# Designing a nanobody against a Patellogastropoda glutathione transferase

Target glutathione transferase: MVVYRLHYFDFAGRAEIARLLFHGAEREFDDVRYTEKEWAEFKPKTPFGVLPVLEIDGKMFGESHAIYNYLAKQFGFYGNNNLEQLEIDVVMSLMKEMEPFILEAFFETPDEKKKEELITRGFKENIPAYLRKNEKIMQDSGYFVGDKLSLADIAVYDLTNFFMRRDPNLMTPYPKLSASRKLIETYPGIAAYIKSRQK

Starting nanobody binder, numbered sequentially along its chain: QVQLQESGGGLVQAGGSLRLSCAASGTSLGIILRGWYRQAPGKEREFVAAITSRGKLYYADSVKGRFTISRDNAKNTVYLQMNSLKPEDTAVYYCAVRLGFGIYSPESKYWGQGTQVTVSS

All structures and changes in binding described here come from computation, not measurement.

## 1. E107T

Binder E107, in CDR3, only grazes target F107. Judged against the starting design, the E107T mutant's predicted hold on the target is far firmer, and it becomes the baseline.

The threonine rests against target F107. Elsewhere, binder R54 reaches target L103, and binder R98 forms a salt bridge with target E112. A compact, uncharged side chain probably suits the aromatic ring better than a carboxylate does.

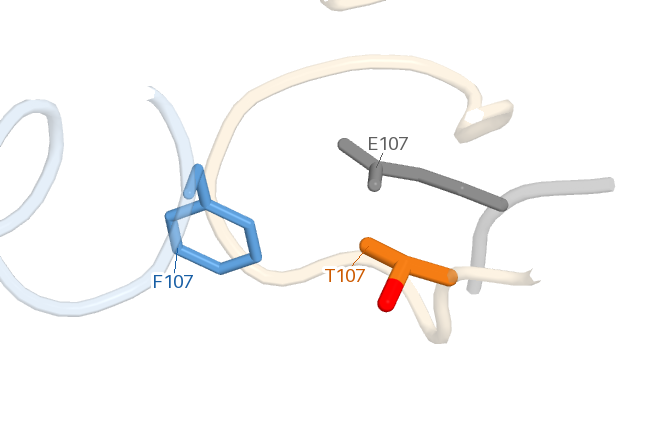
E107T beside target F107, with the old side chain gray, the new one orange and the target's residues blue. The close-ups each come from a single predicted structure, whose polar contacts are dashed; the text counts only contacts that most of the models share.

## 2. I103L

Binder I103, in CDR3, sits among target R14, E99, I102, L103 and F107. In terms of predicted binding, I103L is neither a gain nor a loss, so the baseline stands.

Leucine touches the same residues. This partly hydrophobic pocket apparently accepts either isomer.

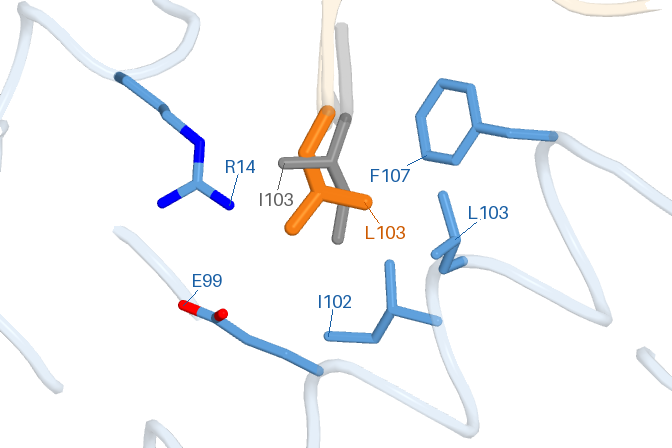
I103L among target R14, E99, I102, L103 and F107.

## 3. S105G

Binder S105, in CDR3, lies against target F11. The S105G mutant is predicted to bind worse and is set aside.

Glycine only brushes target F11 and F107. Binder F101 loses target E36, while in CDR1 binder L29 moves from target A40 to E36, and binder S28 meets target A40 and K43. In this background, the lost packing or a more flexible loop may be costly.

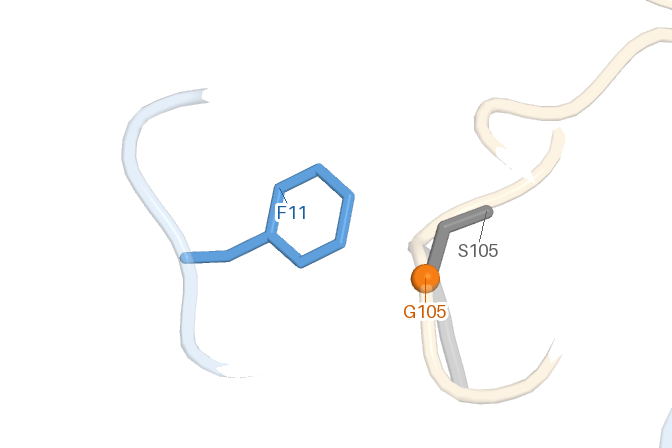
S105G beside target F11.

## 4. G102M/I103M/Y104L/K109F

In CDR3, G102 grazes target F107, I103 occupies its pocket, Y104 contacts target G13, I102, L159 and F162, and K109 pairs with target E112. With these substitutions in place, the modelled target is engaged far worse than by the baseline.

The binder shifts position. Its M103 touches target F107 and F162, and its L104 meets target F106, F162 and R165. Binder M102 finds no lasting partner, and F109 cannot form the salt bridge. Disturbing the neighboring anchors at 103 and 104 is a plausible cause, though no substitution is isolated.

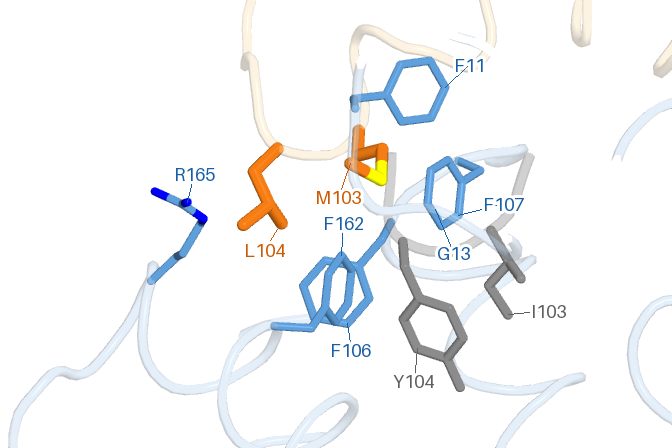
Y104L and I103M near target F106, F107, F162 and R165, with the old binder laid onto the new pose.

## 5. S53G/L99V/F101P/I103L

Binder S53 (CDR2) and L99 (CDR3) make no lasting target contact. In CDR3, F101 touches target F9, F11, E36 and W39, and I103 fills its pocket. Judged against the baseline, this mutant's computed hold is firmer, and all four substitutions are carried forward.

Binder P101 keeps only target F9 and F11, leucine preserves the pocket contacts, and G53 and V99 remain unengaged. Binder S28 replaces L29 against target A40 and gains backbone hydrogen bonds with target W39 and K43. Proline may stiffen CDR3 and make room for CDR1. I103L was neutral alone, but the credit cannot be assigned further.

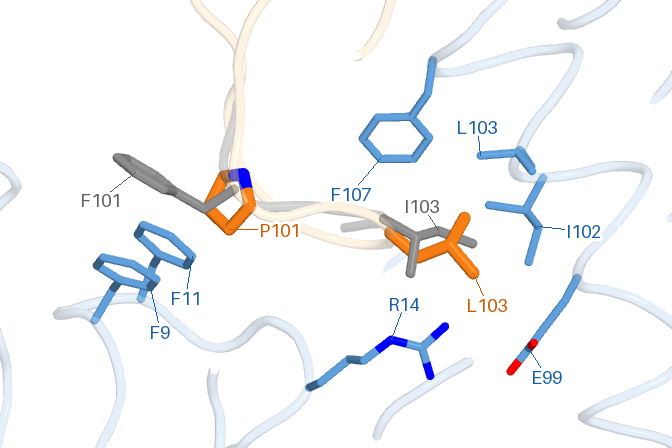
I103L and F101P with target F9, F11, R14, E99, I102, L103 and F107.

## 6. I32Y

Binder I32, in CDR1, rests on target F107 and E108. In terms of predicted binding, I32Y is a large step backward and is discarded.

Tyrosine trades that packing for a hydrogen bond to the backbone of target F107, and binder S105 loses a hydrogen bond to target Y8. The site seems to need a snug aliphatic group more than a bulky polar ring.

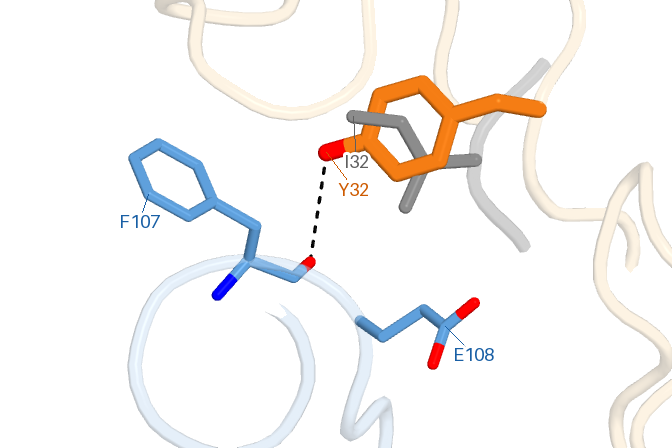
I32Y beside target F107 and E108.

## 7. S28M/L33H/L103D/T107W

In CDR1, S28 engages target W39, A40 and K43, and L33 touches target E108 and P110. In CDR3, L103 fills the pocket and T107 meets target F107. The mutant is expected to bind far worse, leaving the baseline unchanged.

Binder M28 disengages, and H33 keeps only target P110. Binder D103 forms a salt bridge with target R14 but abandons the rest of the pocket, while W107 lies against target F9, E36 and W39. The new charge pair probably cannot repay so much lost packing.

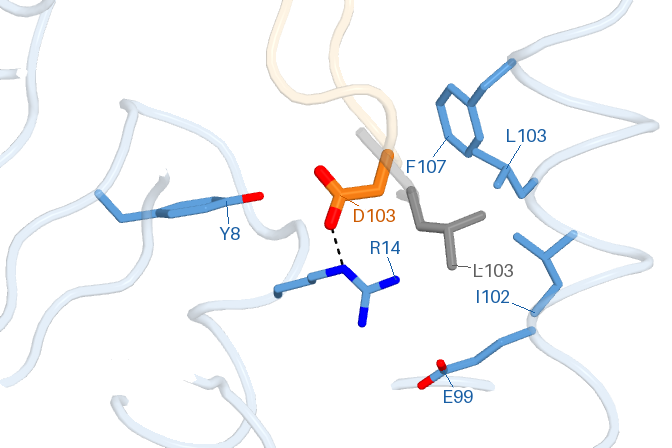
L103D with target Y8, R14, E99, I102, L103 and F107.

## 8. L103F

Binder L103 contacts target R14, E99, I102, L103 and F107. With L103F in place, the target is predicted to be engaged less well, so leucine stays.

Phenylalanine loses target I102 but keeps the others, and binder S28 gains a hydrogen bond to the backbone of target E36. Hydrophobicity alone appears insufficient, since a flat ring may fit this pocket less closely than a branched chain.

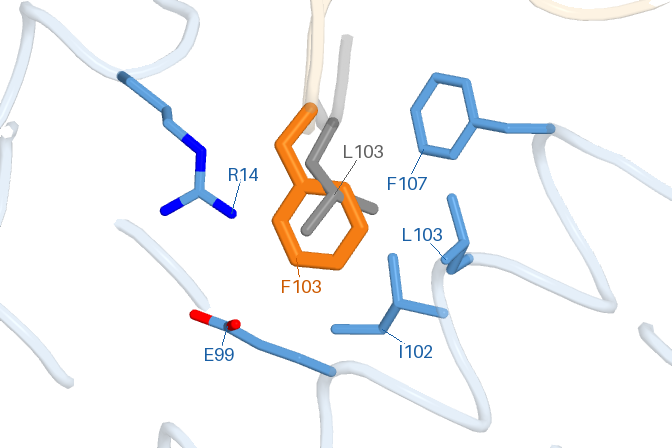
L103F among target R14, E99, I102, L103 and F107.

## 9. R34M/T52I/L57K/S105G

Binder R34 (CDR1) and L57 (CDR2) have no lasting target partners. T52, in CDR2, touches target E108, while S105 lies on target F11 and hydrogen-bonds to target Y8. Judged against the baseline, this mutant's modelled hold is far looser, and it is dropped.

Binder I52 still meets target E108, M34 and K57 stay unengaged, and G105 loses the hydrogen bond and most of its packing. The binder also shifts, breaking CDR1 contacts with target F9, E36 and W39. The contacts do not reveal which substitution drives this movement.

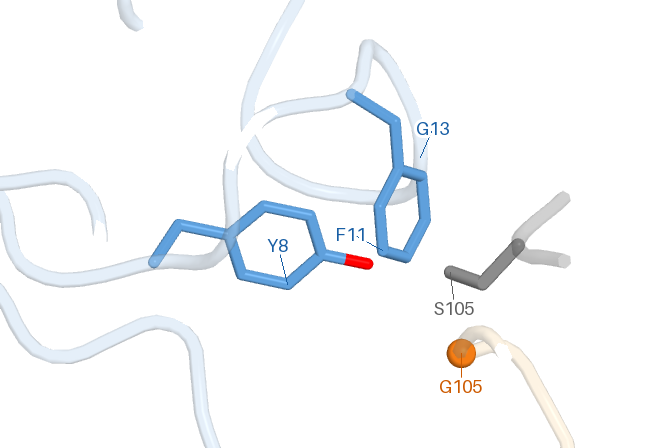
S105G near target Y8, F11 and G13.

## 10. V99L/P101F/L103I/T107E

These substitutions restore starting residues in CDR3, where V99 is unengaged, P101 touches target F9 and F11, L103 fills the pocket and T107 meets target F107. In terms of computed binding, the set is a large step backward and is not kept.

Binder L99 and F101 match their predecessors' contacts, but I103 loses target L103. Binder E107 leaves the aromatic ring and pairs with target K115, close to the like charge of target E112. Binder R54 loses packing as well. The result agrees with the first mutant in suggesting that glutamate suits position 107 poorly.

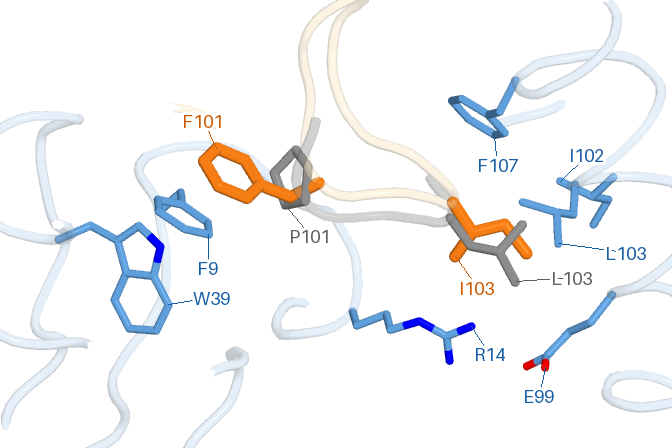
L103I and P101F with target F9, R14, W39, E99, I102, L103 and F107.

## 11. T27N/T52A/R98M/L103I

Binder T27, in CDR1, hydrogen-bonds to target E36, T52 touches target E108, and L103 occupies the pocket. R98, in CDR3, bonds to the backbone of target F107 and T109 and pairs with target E112, though it lies near the positive target K115. The mutant is predicted to bind far worse and is set aside.

Binder N27 moves to target A40, A52 loses contact, and I103 retains only target L103. Methionine at 98 can reproduce neither arginine's hydrogen bonds nor its salt bridge. That loss is a likely contributor, although it is not tested alone.

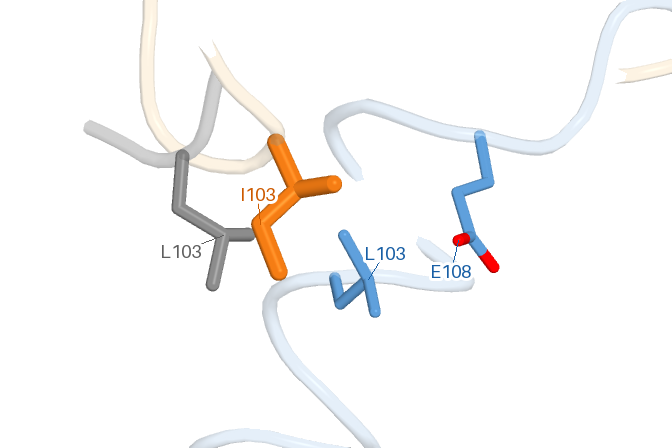
L103I near target L103 and E108, with the old binder laid onto the new pose.

## 12. S28D/L29V/Y58V/G102Y

Binder S28 engages target W39, A40 and K43, and L29 touches target F9 and E36. Y58, in CDR2, covers target T109 and P110, while G102 grazes target F107. With these substitutions in place, the modelled target is engaged far worse, and the baseline stands.

Binder D28 detaches, V29 moves to target A40, V58 keeps only target P110, and Y102 merely brushes target Y8 and R14. Binder T27 and R54 also lose contacts. Simultaneous weakening of CDR1 and CDR2 probably accounts for the decline.

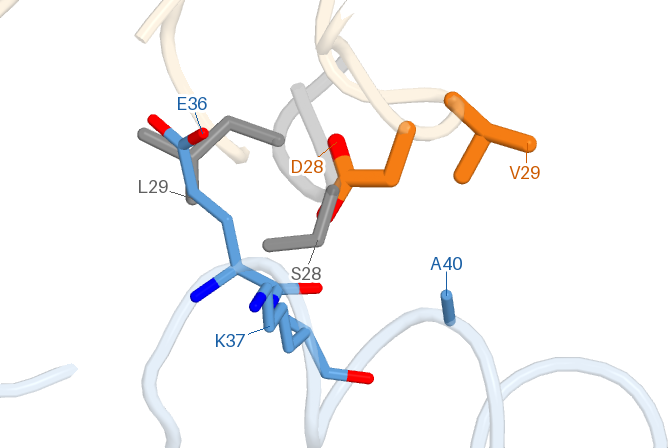
L29V and S28D near target E36, K37 and A40, with the old binder laid onto the new pose.

## 13. R34M/G53S/S105G/K109Q

Binder R34 and G53 are unengaged, S105 contacts target Y8 and F11, and K109 pairs with target E112. Judged against the baseline, the mutant's predicted hold is neither firmer nor looser, so it is not adopted.

Binder M34, S53 and Q109 have no lasting partners, and G105 only skims target F11 and F107. Binder I32, Y37 and R54 also lose some packing. The contacts do not explain why these losses are tolerated.

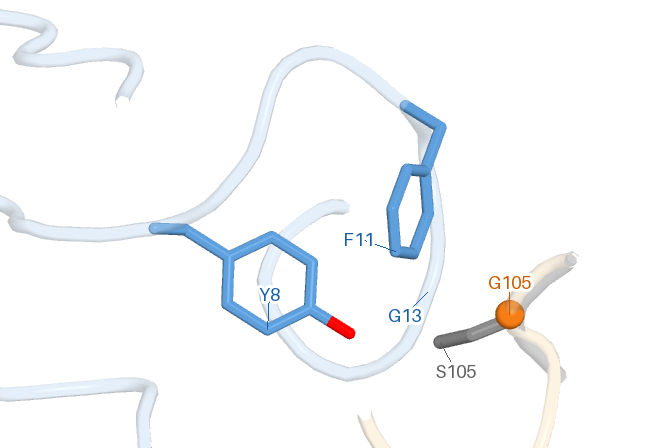
S105G near target Y8, F11 and G13.

## 14. S28P/R34Q/S105G/K109Q

Binder S28 rests on target A40, with backbone hydrogen bonds to target W39 and K43. Binder R34 is unengaged, S105 contacts target Y8 and F11, and K109 pairs with target E112. In terms of predicted binding, this mutant is an improvement and becomes the baseline.

Binder P28 keeps serine's contacts and adds packing on target E36, although binder T27 loses its hydrogen bond there. Binder Q34, G105 and Q109 make little or no contact. Proline may hold CDR1 in a shape that fits this target helix. The previous mutant shares S105G/K109Q, which points toward S28P, but differences at 34 and 53 prevent firm attribution.

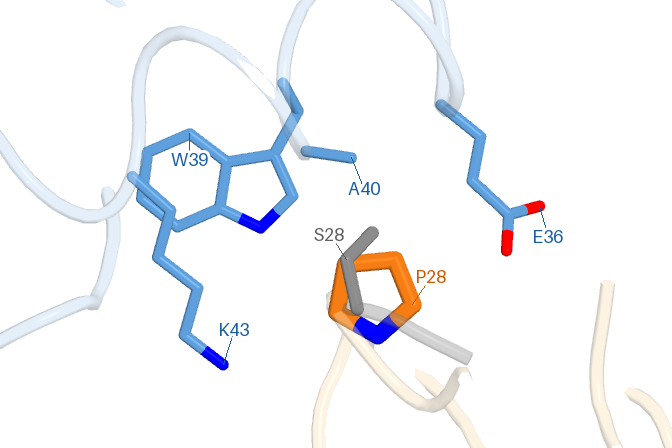
S28P against target E36, W39, A40 and K43.

## 15. L29V/Y58F/L103D/Y104R

Binder L29 touches target F9 and E36, and Y58 covers target T109 and P110. Binder L103 fills the pocket, with Y104 against target G13, I102, L159 and F162. The mutant is expected to bind far worse and is discarded.

Binder V29 keeps its partners, and F58 touches target E108 and P110. Binder D103 pairs with target R14 and bonds to target Y8 but leaves the pocket's hydrophobic wall. Binder R104 retains much of tyrosine's packing and pairs with target D158. Stripping water from two charged groups may cost more than these salt bridges return.

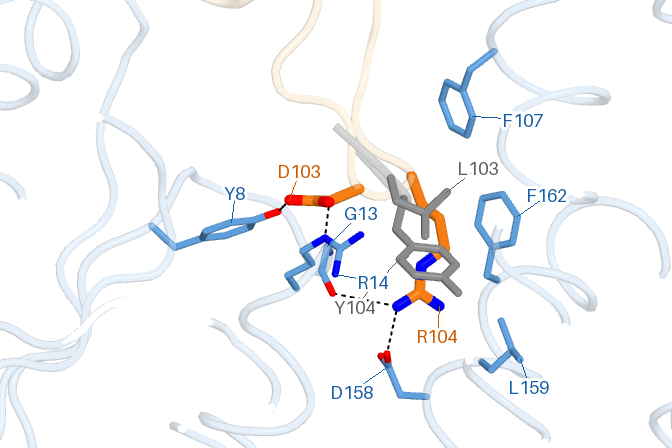
Y104R and L103D with target Y8, G13, R14, F107, D158, L159 and F162.

## 16. T107V

Binder T107 rests against target F107. With T107V in place, the target is predicted to be engaged about as well as by the baseline, which keeps its threonine.

Valine has nearly the same shape and makes the same contact, suggesting that compact packing matters here and the hydroxyl is dispensable.

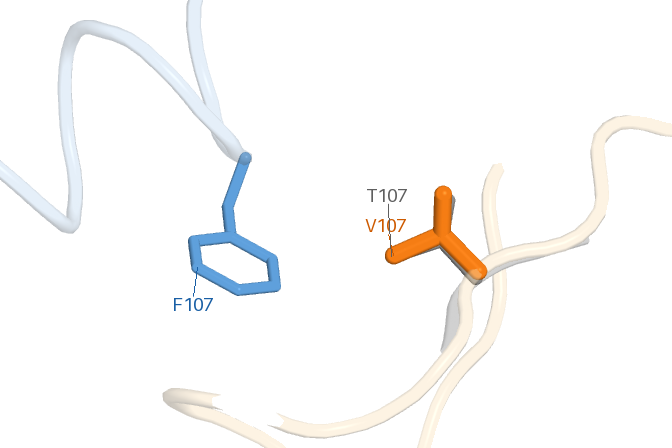
T107V beside target F107.

## The resulting design

The best design is mutant 14, which carries S28P/R34Q/S53G/L99V/F101P/I103L/S105G/E107T/K109Q and is predicted to bind far better than the starting nanobody.

Its sequence: QVQLQESGGGLVQAGGSLRLSCAASGTPLGIILQGWYRQAPGKEREFVAAITGRGKLYYADSVKGRFTISRDNAKNTVYLQMNSLKPEDTAVYYCAVRVGPGLYGPTSQYWGQGTQVTVSS

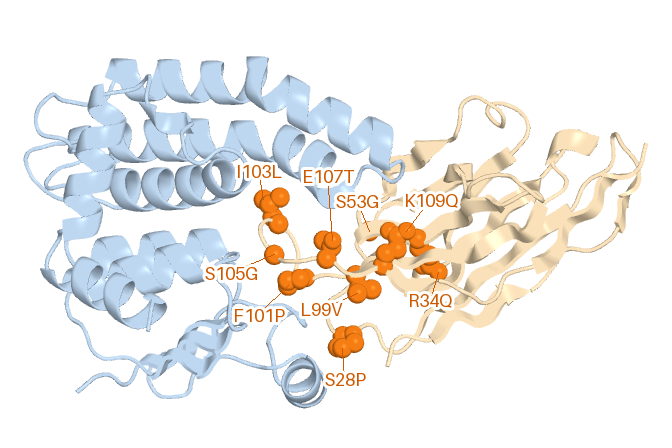
The final complex, with the target pale blue, the binder pale orange and side chains that differ from the start as orange spheres.

## What the target wants from a binder

The predictions favor close packing around target F107, using threonine or valine at binder position 107, isoleucine at 32, and leucine or isoleucine at 103. Binder Y104 extends this hydrophobic contact toward target L159 and F162. Prolines at binder 28 and 101, each introduced within a group, meet the target's E36–K43 stretch and its F9 and F11, respectively.

Around target P110, the favored designs keep the binder's hydrophobic L33, Y37, F47 and Y58. Basic side chains answer the nearby acids, with binder R54, K56 and R98 pairing with target E108, E104 and E112.

The predictions disfavor glutamate at binder 107, tyrosine at 32 and phenylalanine at 103. Groups of substitutions that put charge at 103 or 104, or remove R98, also fare poorly. Glycine at 105 is unfavorable alone and tolerated only in some combinations. Across these models, a new salt bridge is a poor exchange for well-fitted hydrophobic packing.